# Binder swaps against a bacterial YdhG-like domain-containing protein

Target sequence: MPKSAAKPGAPQKQPAKKPVNKKSGNKTQATSASVRAFIDAVADPAQRADAETILALMKAATGEEPAMWGPSIIGFGRYHYKYDSGREGEMCRIGFSPRKGQTVLYMIPGYEDVPDLMARLGKVKTGKSCLYIKKLADIDMAALRELIAQSLRVMDEKYPR

Starting binder: QVVLKNSDDKEALEFPVTLDDGTEYYFRVYIEDGEVYLEPLDGQDVTLSNVSDSPIGSEDENFVDFRFTDENGNTHVVLAEADLEDGTVDVSLS

A model of the two together, with the target as the first chain:
């Protein structure tokens, strides 16, 4: 069966008109949107309970109140970034997002420097800064607390408050 | 989550967003003059909104949080973790 011509890797033969739907990304910012409303809208009750647990862990670890960062990230604290390109803005120091089928945690320093901790953690998948958890029942909660604390120590060293 | 490699547009990453029913929509993310851009690939009738981005520890690694409305008027919220140096995108739906 032939695949759609719109699939990735299909080059254009001549310059196409700029799509009307092209968007420059707005820098992510804390918003006034309700964290409580977002968590309450999580359909799966088990995932909603996990979100409450992560909310409490990150609040305790940061001493900060949560805020929505963009449409879907629940974040704690803030740091200012500025790169050599001139790109700068603010972002939460740590955060999470309940997603379809999994909860994603965001720990900016990532996980490459803590392999022993990651080995204790349980059933997870990782990206560079994303940690994907289907349910907290599969997770060593002491290891998770240690990971959160370690991530925040790295953030405090790189981005002093 | 599906990772796609750069297009011929250099330093862009193309990636699918796959809905529960298997329908796929294709997007391209790139950085130009320090700004993150997101666009649907040609031939798709989608409307982007609420596009926001932030770096993740480096300027080449970004959260891109966005909403799109498909041809049927259904709205989808997407969070992509894009790394232009490694050529990877991790996609999550709400």
């Amino acid at each position: 069966m032939p695949k759609s011509a719109a699939k990735p890797g299909a080059p254009q033969k001549q310059p196409a008109k700029k799509p009307v739907n092209k968007k420059s990304g707005n820098k992510t910012q804390a918003t006034s949107a309700s964290v409580r409303a977002f968590i309450d809208a999580v359909a799966d009750p088990a995932q909603r309970a996990d979100a409450e647990t992560i909310l409490a862990l990150m609040k305790a670890a940061t001493g900060e109140e949560p805020a929505m960062w963009g449409p879907s990230i629940i974040g704690f604290g803030r740091y200012h970034y500025k790169y050599d390109s001139g790109r700068e803005g603010e972002m939460c120091r740590i955060g999470f997002s309940p997603r379809k089928g999994q909860t994603v945690l965001y720990m900016i320093p990532g996980y490459e420097d803590v392999p022993d901790l990651m080995a204790r953690l349980g059933k997870v998948k990782t990206g560079k800064s994303c940690l994907y958890i289907k349910k907290l029942a599969d997770i060593d909660m002491a290891a998770l607390r240690e990971l959160i604390a370690q991530s925040l120590r790295v953030m405090d060293e790189k981005y002093p408050r | 989550q599906v990772v796609l490699k750069n297009s011929d547009d250099k330093e862009a990453l193309e990636f699918p967003v796959t809905l529960d029913d298997g329908t796929e929509y294709y997007f391209r993310v790139y950085i130009e003059d320090g700004e993150v851009y997101l666009e649907p690939l040609d031939g798709q009738d989608v409307t982007l909104s609420n596009v926001s981005d932030s770096p993740i520890g480096s300027e080449d690694e970004n959260f891109v949080d966005f909403r799109f409305t498909d041809e049927n008027g259904n709205t989808h919220v997407v969070l992509a973790e894009a790394d232009l140096e490694d050529g990877t995108v991790d996609v999550s739906l709400s």

All structures and binding changes here are computed predictions, not measurements.

## Step 1: D53E and S94D

Q: Is swapping in D53E and S94D predicted to harm or help the binder's complex with the target?

A: Neither, so the starting design remains the current lead. Binder Asp53, in strand 5, hydrogen-bonds through its backbone to target Asn26 and Thr28 and forms a salt bridge with Arg87. The variant docks differently, with Glu53 reaching target Tyr83 and Lys128 instead, apparently an even trade. The binder's last residue only grazes the target in either form.

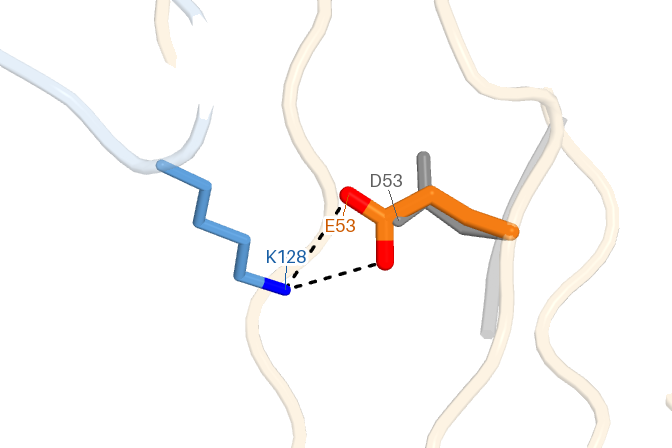
D53E near target Lys128, with the old binder laid onto the new pose (old side chain gray, new orange, target residues blue). Only one of the repeated predictions is pictured each time, with dashes for its possible hydrogen bonds; the text follows the consensus of the predictions, so the two can differ.

## Step 2: F63M and L93V

Q: True or false: the F63M/L93V variant is predicted to bind less tightly than the current lead.

A: True, by a wide margin, and it is dropped. Binder Phe63, in strand 6, rests against target Met91 and Tyr106, while binder Leu93 pairs backbones with target Lys100. The variant finds no reliable placement. Flexible methionine may be a poor substitute for a flat ring, but either swap could be responsible.

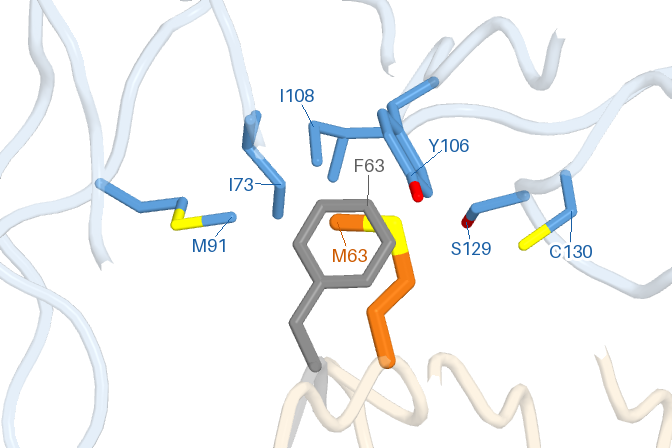
F63M with target Met91, Tyr106 and neighboring residues.

## Step 3: I56G

Q: After I56G, is the binder expected to bind more or less avidly?

A: More avidly, and this becomes the current lead. Binder loop residue Ile56 leans on target Ser129, whereas Gly56 makes a backbone hydrogen bond to target Tyr83. The binder resettles, bringing its Ser54, Pro55 and Glu61 to target Thr28, Met91 and Ser129, respectively. Removing a branched side chain probably lets the loop fit more closely.

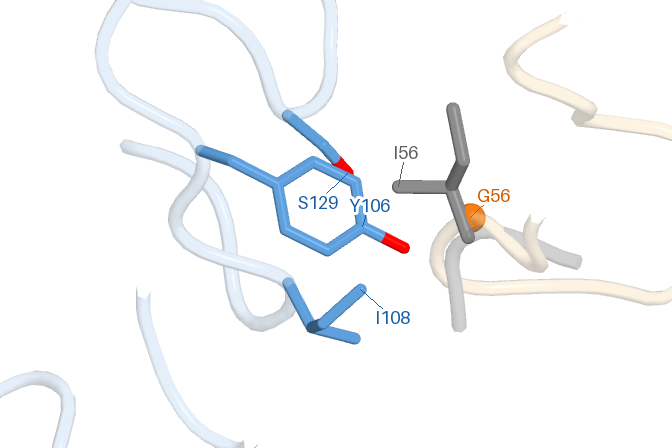
I56G with target Tyr106, Ile108 and Ser129.

## Step 4: P55R

Q: Is P55R harmful or helpful to the modelled complex?

A: Very harmful, so the lead stands. Binder Pro55, at the end of strand 5, nestles against target Tyr81 and Met91. With arginine, no convincing complex emerges. This greasy patch likely suits a compact, rigid ring better than a long, charged chain.

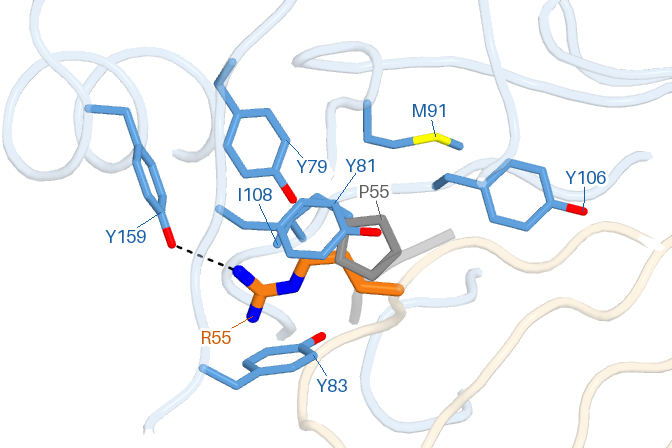
P55R among target Tyr79, Tyr81, Tyr83 and Met91.

## Step 5: I31A

Q: True or false: the I31A variant binds less tightly than the current lead in the prediction.

A: False; predicted binding is roughly equal, and the swap is not kept. Binder Ile31, in strand 2, only brushes target Arg87, and alanine makes no lasting contact. Binder Pro55 trades target Met91 for Arg87 as the complex adjusts. Position 31 seems peripheral.

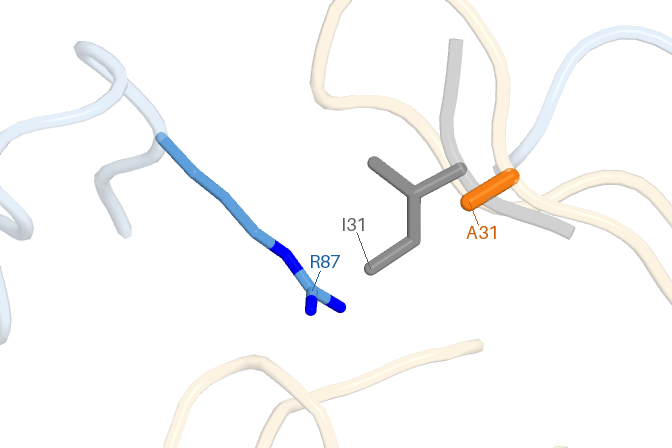
I31A near target Arg87.

## Step 6: S54K and F63H

Q: After S54K and F63H, is predicted binding more or less avid?

A: Far less avid, and both are discarded. Binder Ser54 hydrogen-bonds to target Thr28 and touches Met91, while binder Phe63 now lies against target Tyr106, Ser129 and Cys130. The variant has no dependable docking position. Lysine may crowd the serine's site, and histidine may be too polar for the phenylalanine's, but their effects cannot be separated.

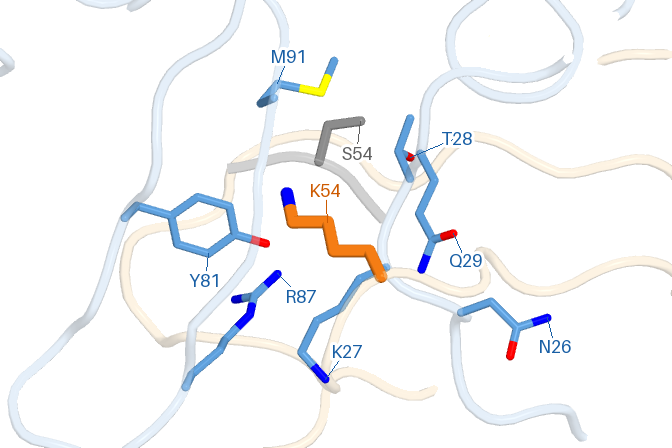
S54K, with the variant laid onto the earlier pose, near target Thr28, Tyr81, Arg87 and Met91.

## Step 7: V77L and L93M

Q: Are V77L and L93M expected to harm or help the complex?

A: Neither, and the lead is unchanged. Binder Val77, in strand 7, skims target Arg99. Leucine adds contact with target Pro71 and a backbone hydrogen bond to Arg99, without evident benefit. Binder Met93 keeps the pairing with target Lys100, which uses only backbone atoms and so need not depend on leucine.

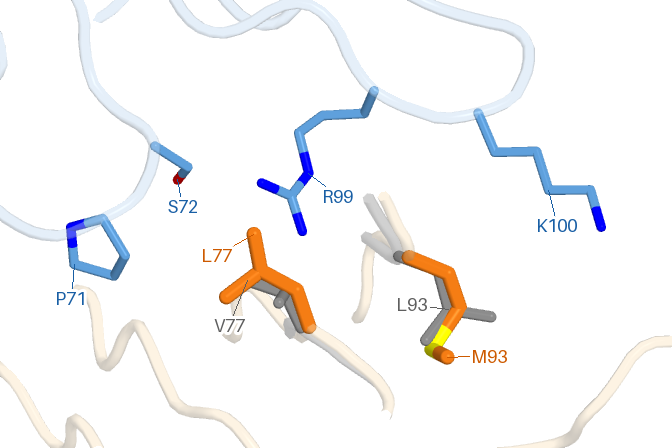
V77L and L93M with target Pro71, Ser72, Arg99 and Lys100.

## Step 8: V77E

Q: True or false: the V77E variant is computed to bind less tightly than the current lead.

A: False; it is predicted to bind more tightly and takes the lead, carrying I56G with it. Binder Glu77 replaces valine's glancing contact with a backbone hydrogen bond to target Arg99. Leu77 made such a bond too, so that alone hardly explains the gain. Negative charge near the arginine may help, although no salt bridge appears.

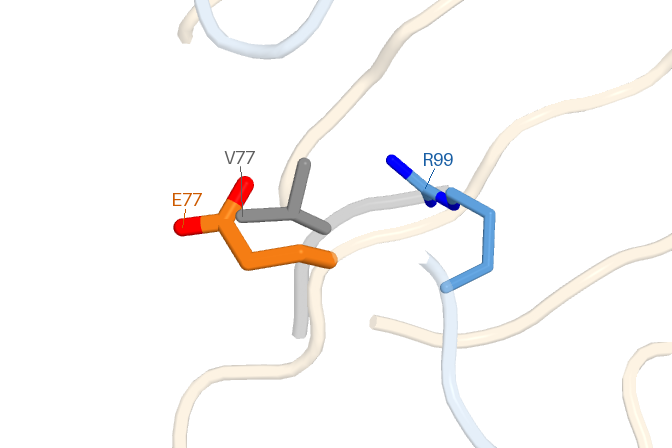
V77E beside target Arg99.

## Step 9: G57L

Q: After G57L, does the modelled binder hold the target more or less avidly?

A: Less avidly, it seems, so glycine stays. The backbone of binder loop residue Gly57 hydrogen-bonds to target Ser129. Leucine gives this up to lie against target Ile108 and Pro109. Contacts gained elsewhere do not compensate, suggesting that the loop needs glycine's small size or flexibility.

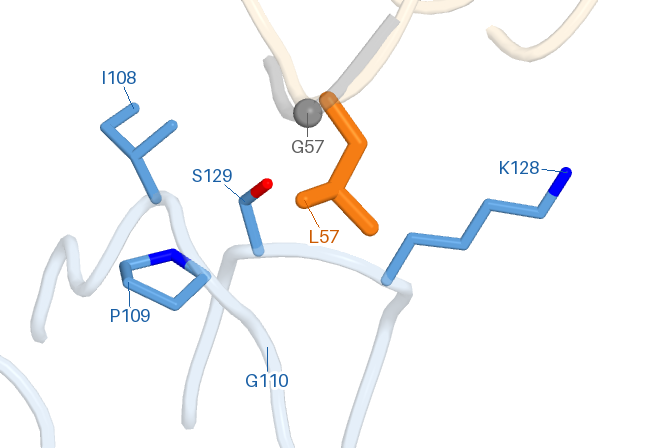
G57L with target Ile108, Pro109 and Ser129.

## Step 10: E32S and S92T

Q: Are E32S and S92T harmful or helpful to the predicted complex?

A: Roughly neutral, and neither is kept. Binder residue 32 loses only a faint contact with target Lys22. Binder Ser92, in strand 8, hydrogen-bonds to target Arg99 and Gln102, whereas threonine simply sits against Gln102 and Tyr132. Binder Asp65 also exchanges target Pro71 and Ser72 for a salt bridge with Arg99, so gains may offset losses.

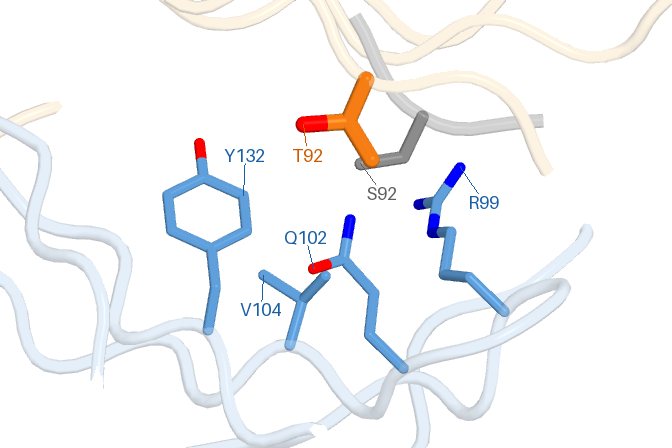
S92T with target Arg99, Gln102, Val104 and Tyr132.

## Step 11: V78N and S92A

Q: True or false: the V78N/S92A variant is expected to bind less tightly than the current lead.

A: False; predicted binding is about the same, and the lead stays. Binder residue 78 hardly reaches target Arg99 in either form. Binder Ala92 still touches Arg99 but loses serine's hydrogen bonds. These appear replaceable, perhaps because binder Val51 now pairs with target Asn26 and binder Asp65 bridges to Arg99.

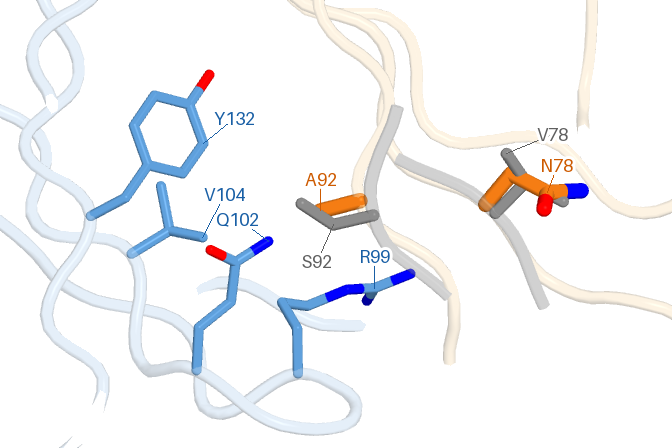
S92A and V78N with target Arg99, Gln102, Val104 and Tyr132.

## Step 12: D65V

Q: After D65V, is binding predicted to be more or less avid?

A: Less avid, so the swap is rejected. Binder Asp65, in strand 6, touches target Pro71 and hydrogen-bonds to Ser72. Valine keeps only the proline contact, and the binder moves, losing its Ser54 bond to target Thr28. The site probably favors a polar group able to engage Ser72 or, as in step 10, Arg99.

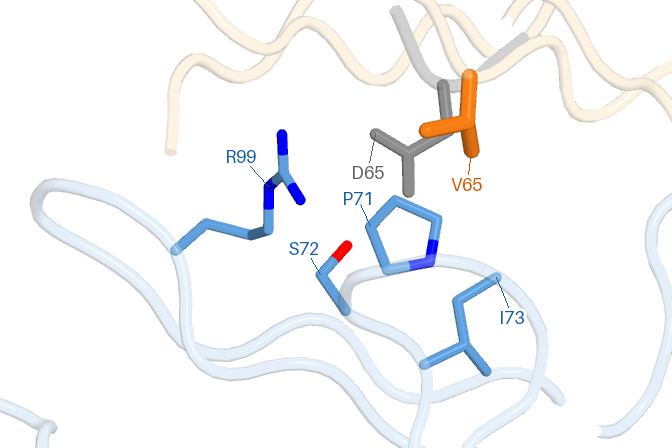
D65V with target Pro71, Ser72, Ile73 and Arg99.

## Step 13: R28K

Q: Does R28K harm or help the computed complex?

A: Neither, and the lead is retained. Binder position 28, in strand 2, makes no consistent target contact as arginine or lysine. The positive charge is also preserved, so little seems to change for the target.

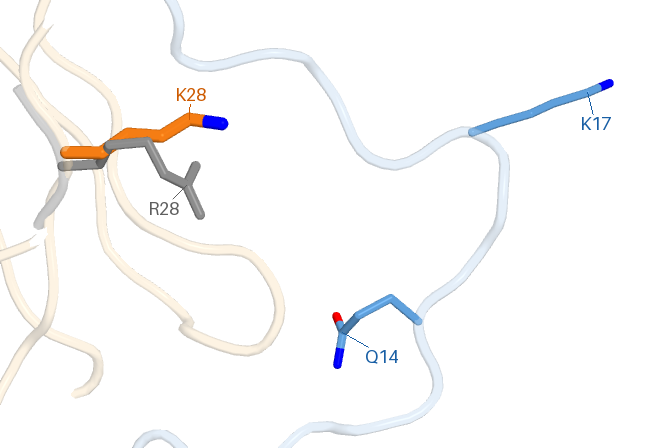
R28K with target Gln14 and Lys17.

## Step 14: E35P

Q: True or false: the E35P variant is modelled as binding less tightly than the current lead.

A: True, and it is set aside. Binder Glu35, in strand 3, forms a salt bridge with target Lys27, which proline cannot make. The binder also slips, breaking its Asp53 and Asp90 bridges to target Arg87 and Lys125. Lost charge may be the cause, or proline may distort the strand, since it lacks a backbone NH.

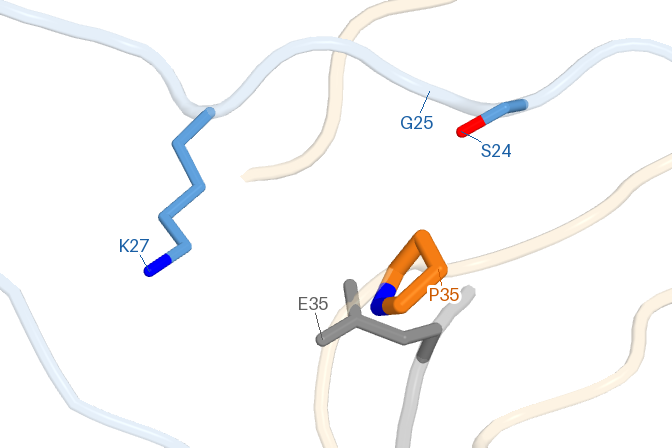
E35P with target Ser24, Gly25 and Lys27.

## Step 15: G34N and D53V

Q: After G34N and D53V, is the binder predicted to bind more or less avidly?

A: Far more avidly, and both join the current lead. Binder loop residue Gly34 scarcely meets target Arg87, whereas asparagine touches target Ser85 and hydrogen-bonds to its backbone. Binder Val53 gives up the Arg87 salt bridge but keeps the backbone pairing with target Asn26 and Thr28. Binder Ser54 and Pro55 gain backbone hydrogen bonds to target Thr28 and Tyr106, respectively. Valine's preference for strands may steady this segment, but neither swap is tested alone.

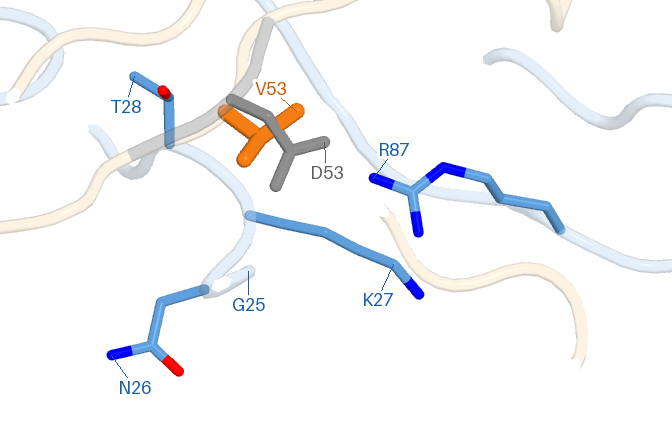
D53V with target Asn26, Lys27, Thr28 and Arg87.

## Step 16: D90E

Q: Is D90E predicted to be harmful or helpful to the complex?

A: Neither, so it is not adopted. In binder strand 8, Glu90 preserves aspartate's salt bridge with target Lys125. It adds contact with target Tyr132, while binder Ser52 leaves target Pro71. Either acid appears to serve.

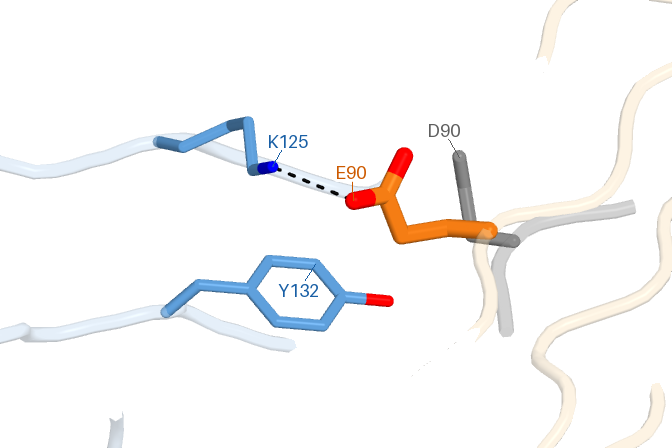
D90E with target Lys125 and Tyr132.

## The final design

The best design carries G34N, D53V, I56G and V77E, and is predicted to bind far better than the starting binder.

Final binder: QVVLKNSDDKEALEFPVTLDDGTEYYFRVYIEDNEVYLEPLDGQDVTLSNVSVSPGGSEDENFVDFRFTDENGNTHEVLAEADLEDGTVDVSLS

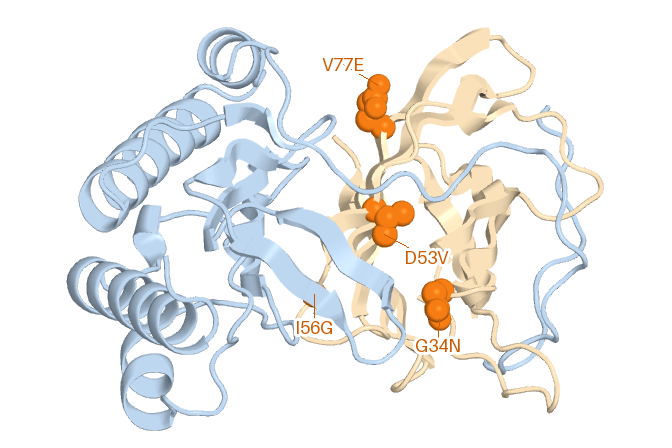
The final complex, with the target pale blue, the binder pale orange and side chains that differ from the start as orange spheres.

## What this target wants

The predictions favor backbone pairing from binder residue 53 to target Asn26 and Thr28, and from binder residue 93 to target Lys100. Between these anchors, they favor compact Pro55 against target Tyr81 and Met91, and aromatic Phe63 against target Tyr106. Small, polar Ser54 and glycines at 56 and 57 suit the neighboring stretch of the binder. Asn34 and Val53 are favored as a pair.

Acidic binder residues suit the target's many basic ones. In the final model, binder Asp20 meets target Lys100, Glu35 meets Arg87, Asp83 and Asp86 meet Lys128, and Asp90 meets Lys125. Glutamate is preferred at binder position 77, beside target Arg99, and aspartate at 65, beside target Ser72. Binder positions 28, 31, 32, 78 and 92 tolerate the swaps tried.

The predictions argue against arginine at binder position 55, leucine at 57, valine at 65 and proline at 35. Replacing Phe63 also looks risky: both variants that do so lose a credible fit, though each carries a second swap.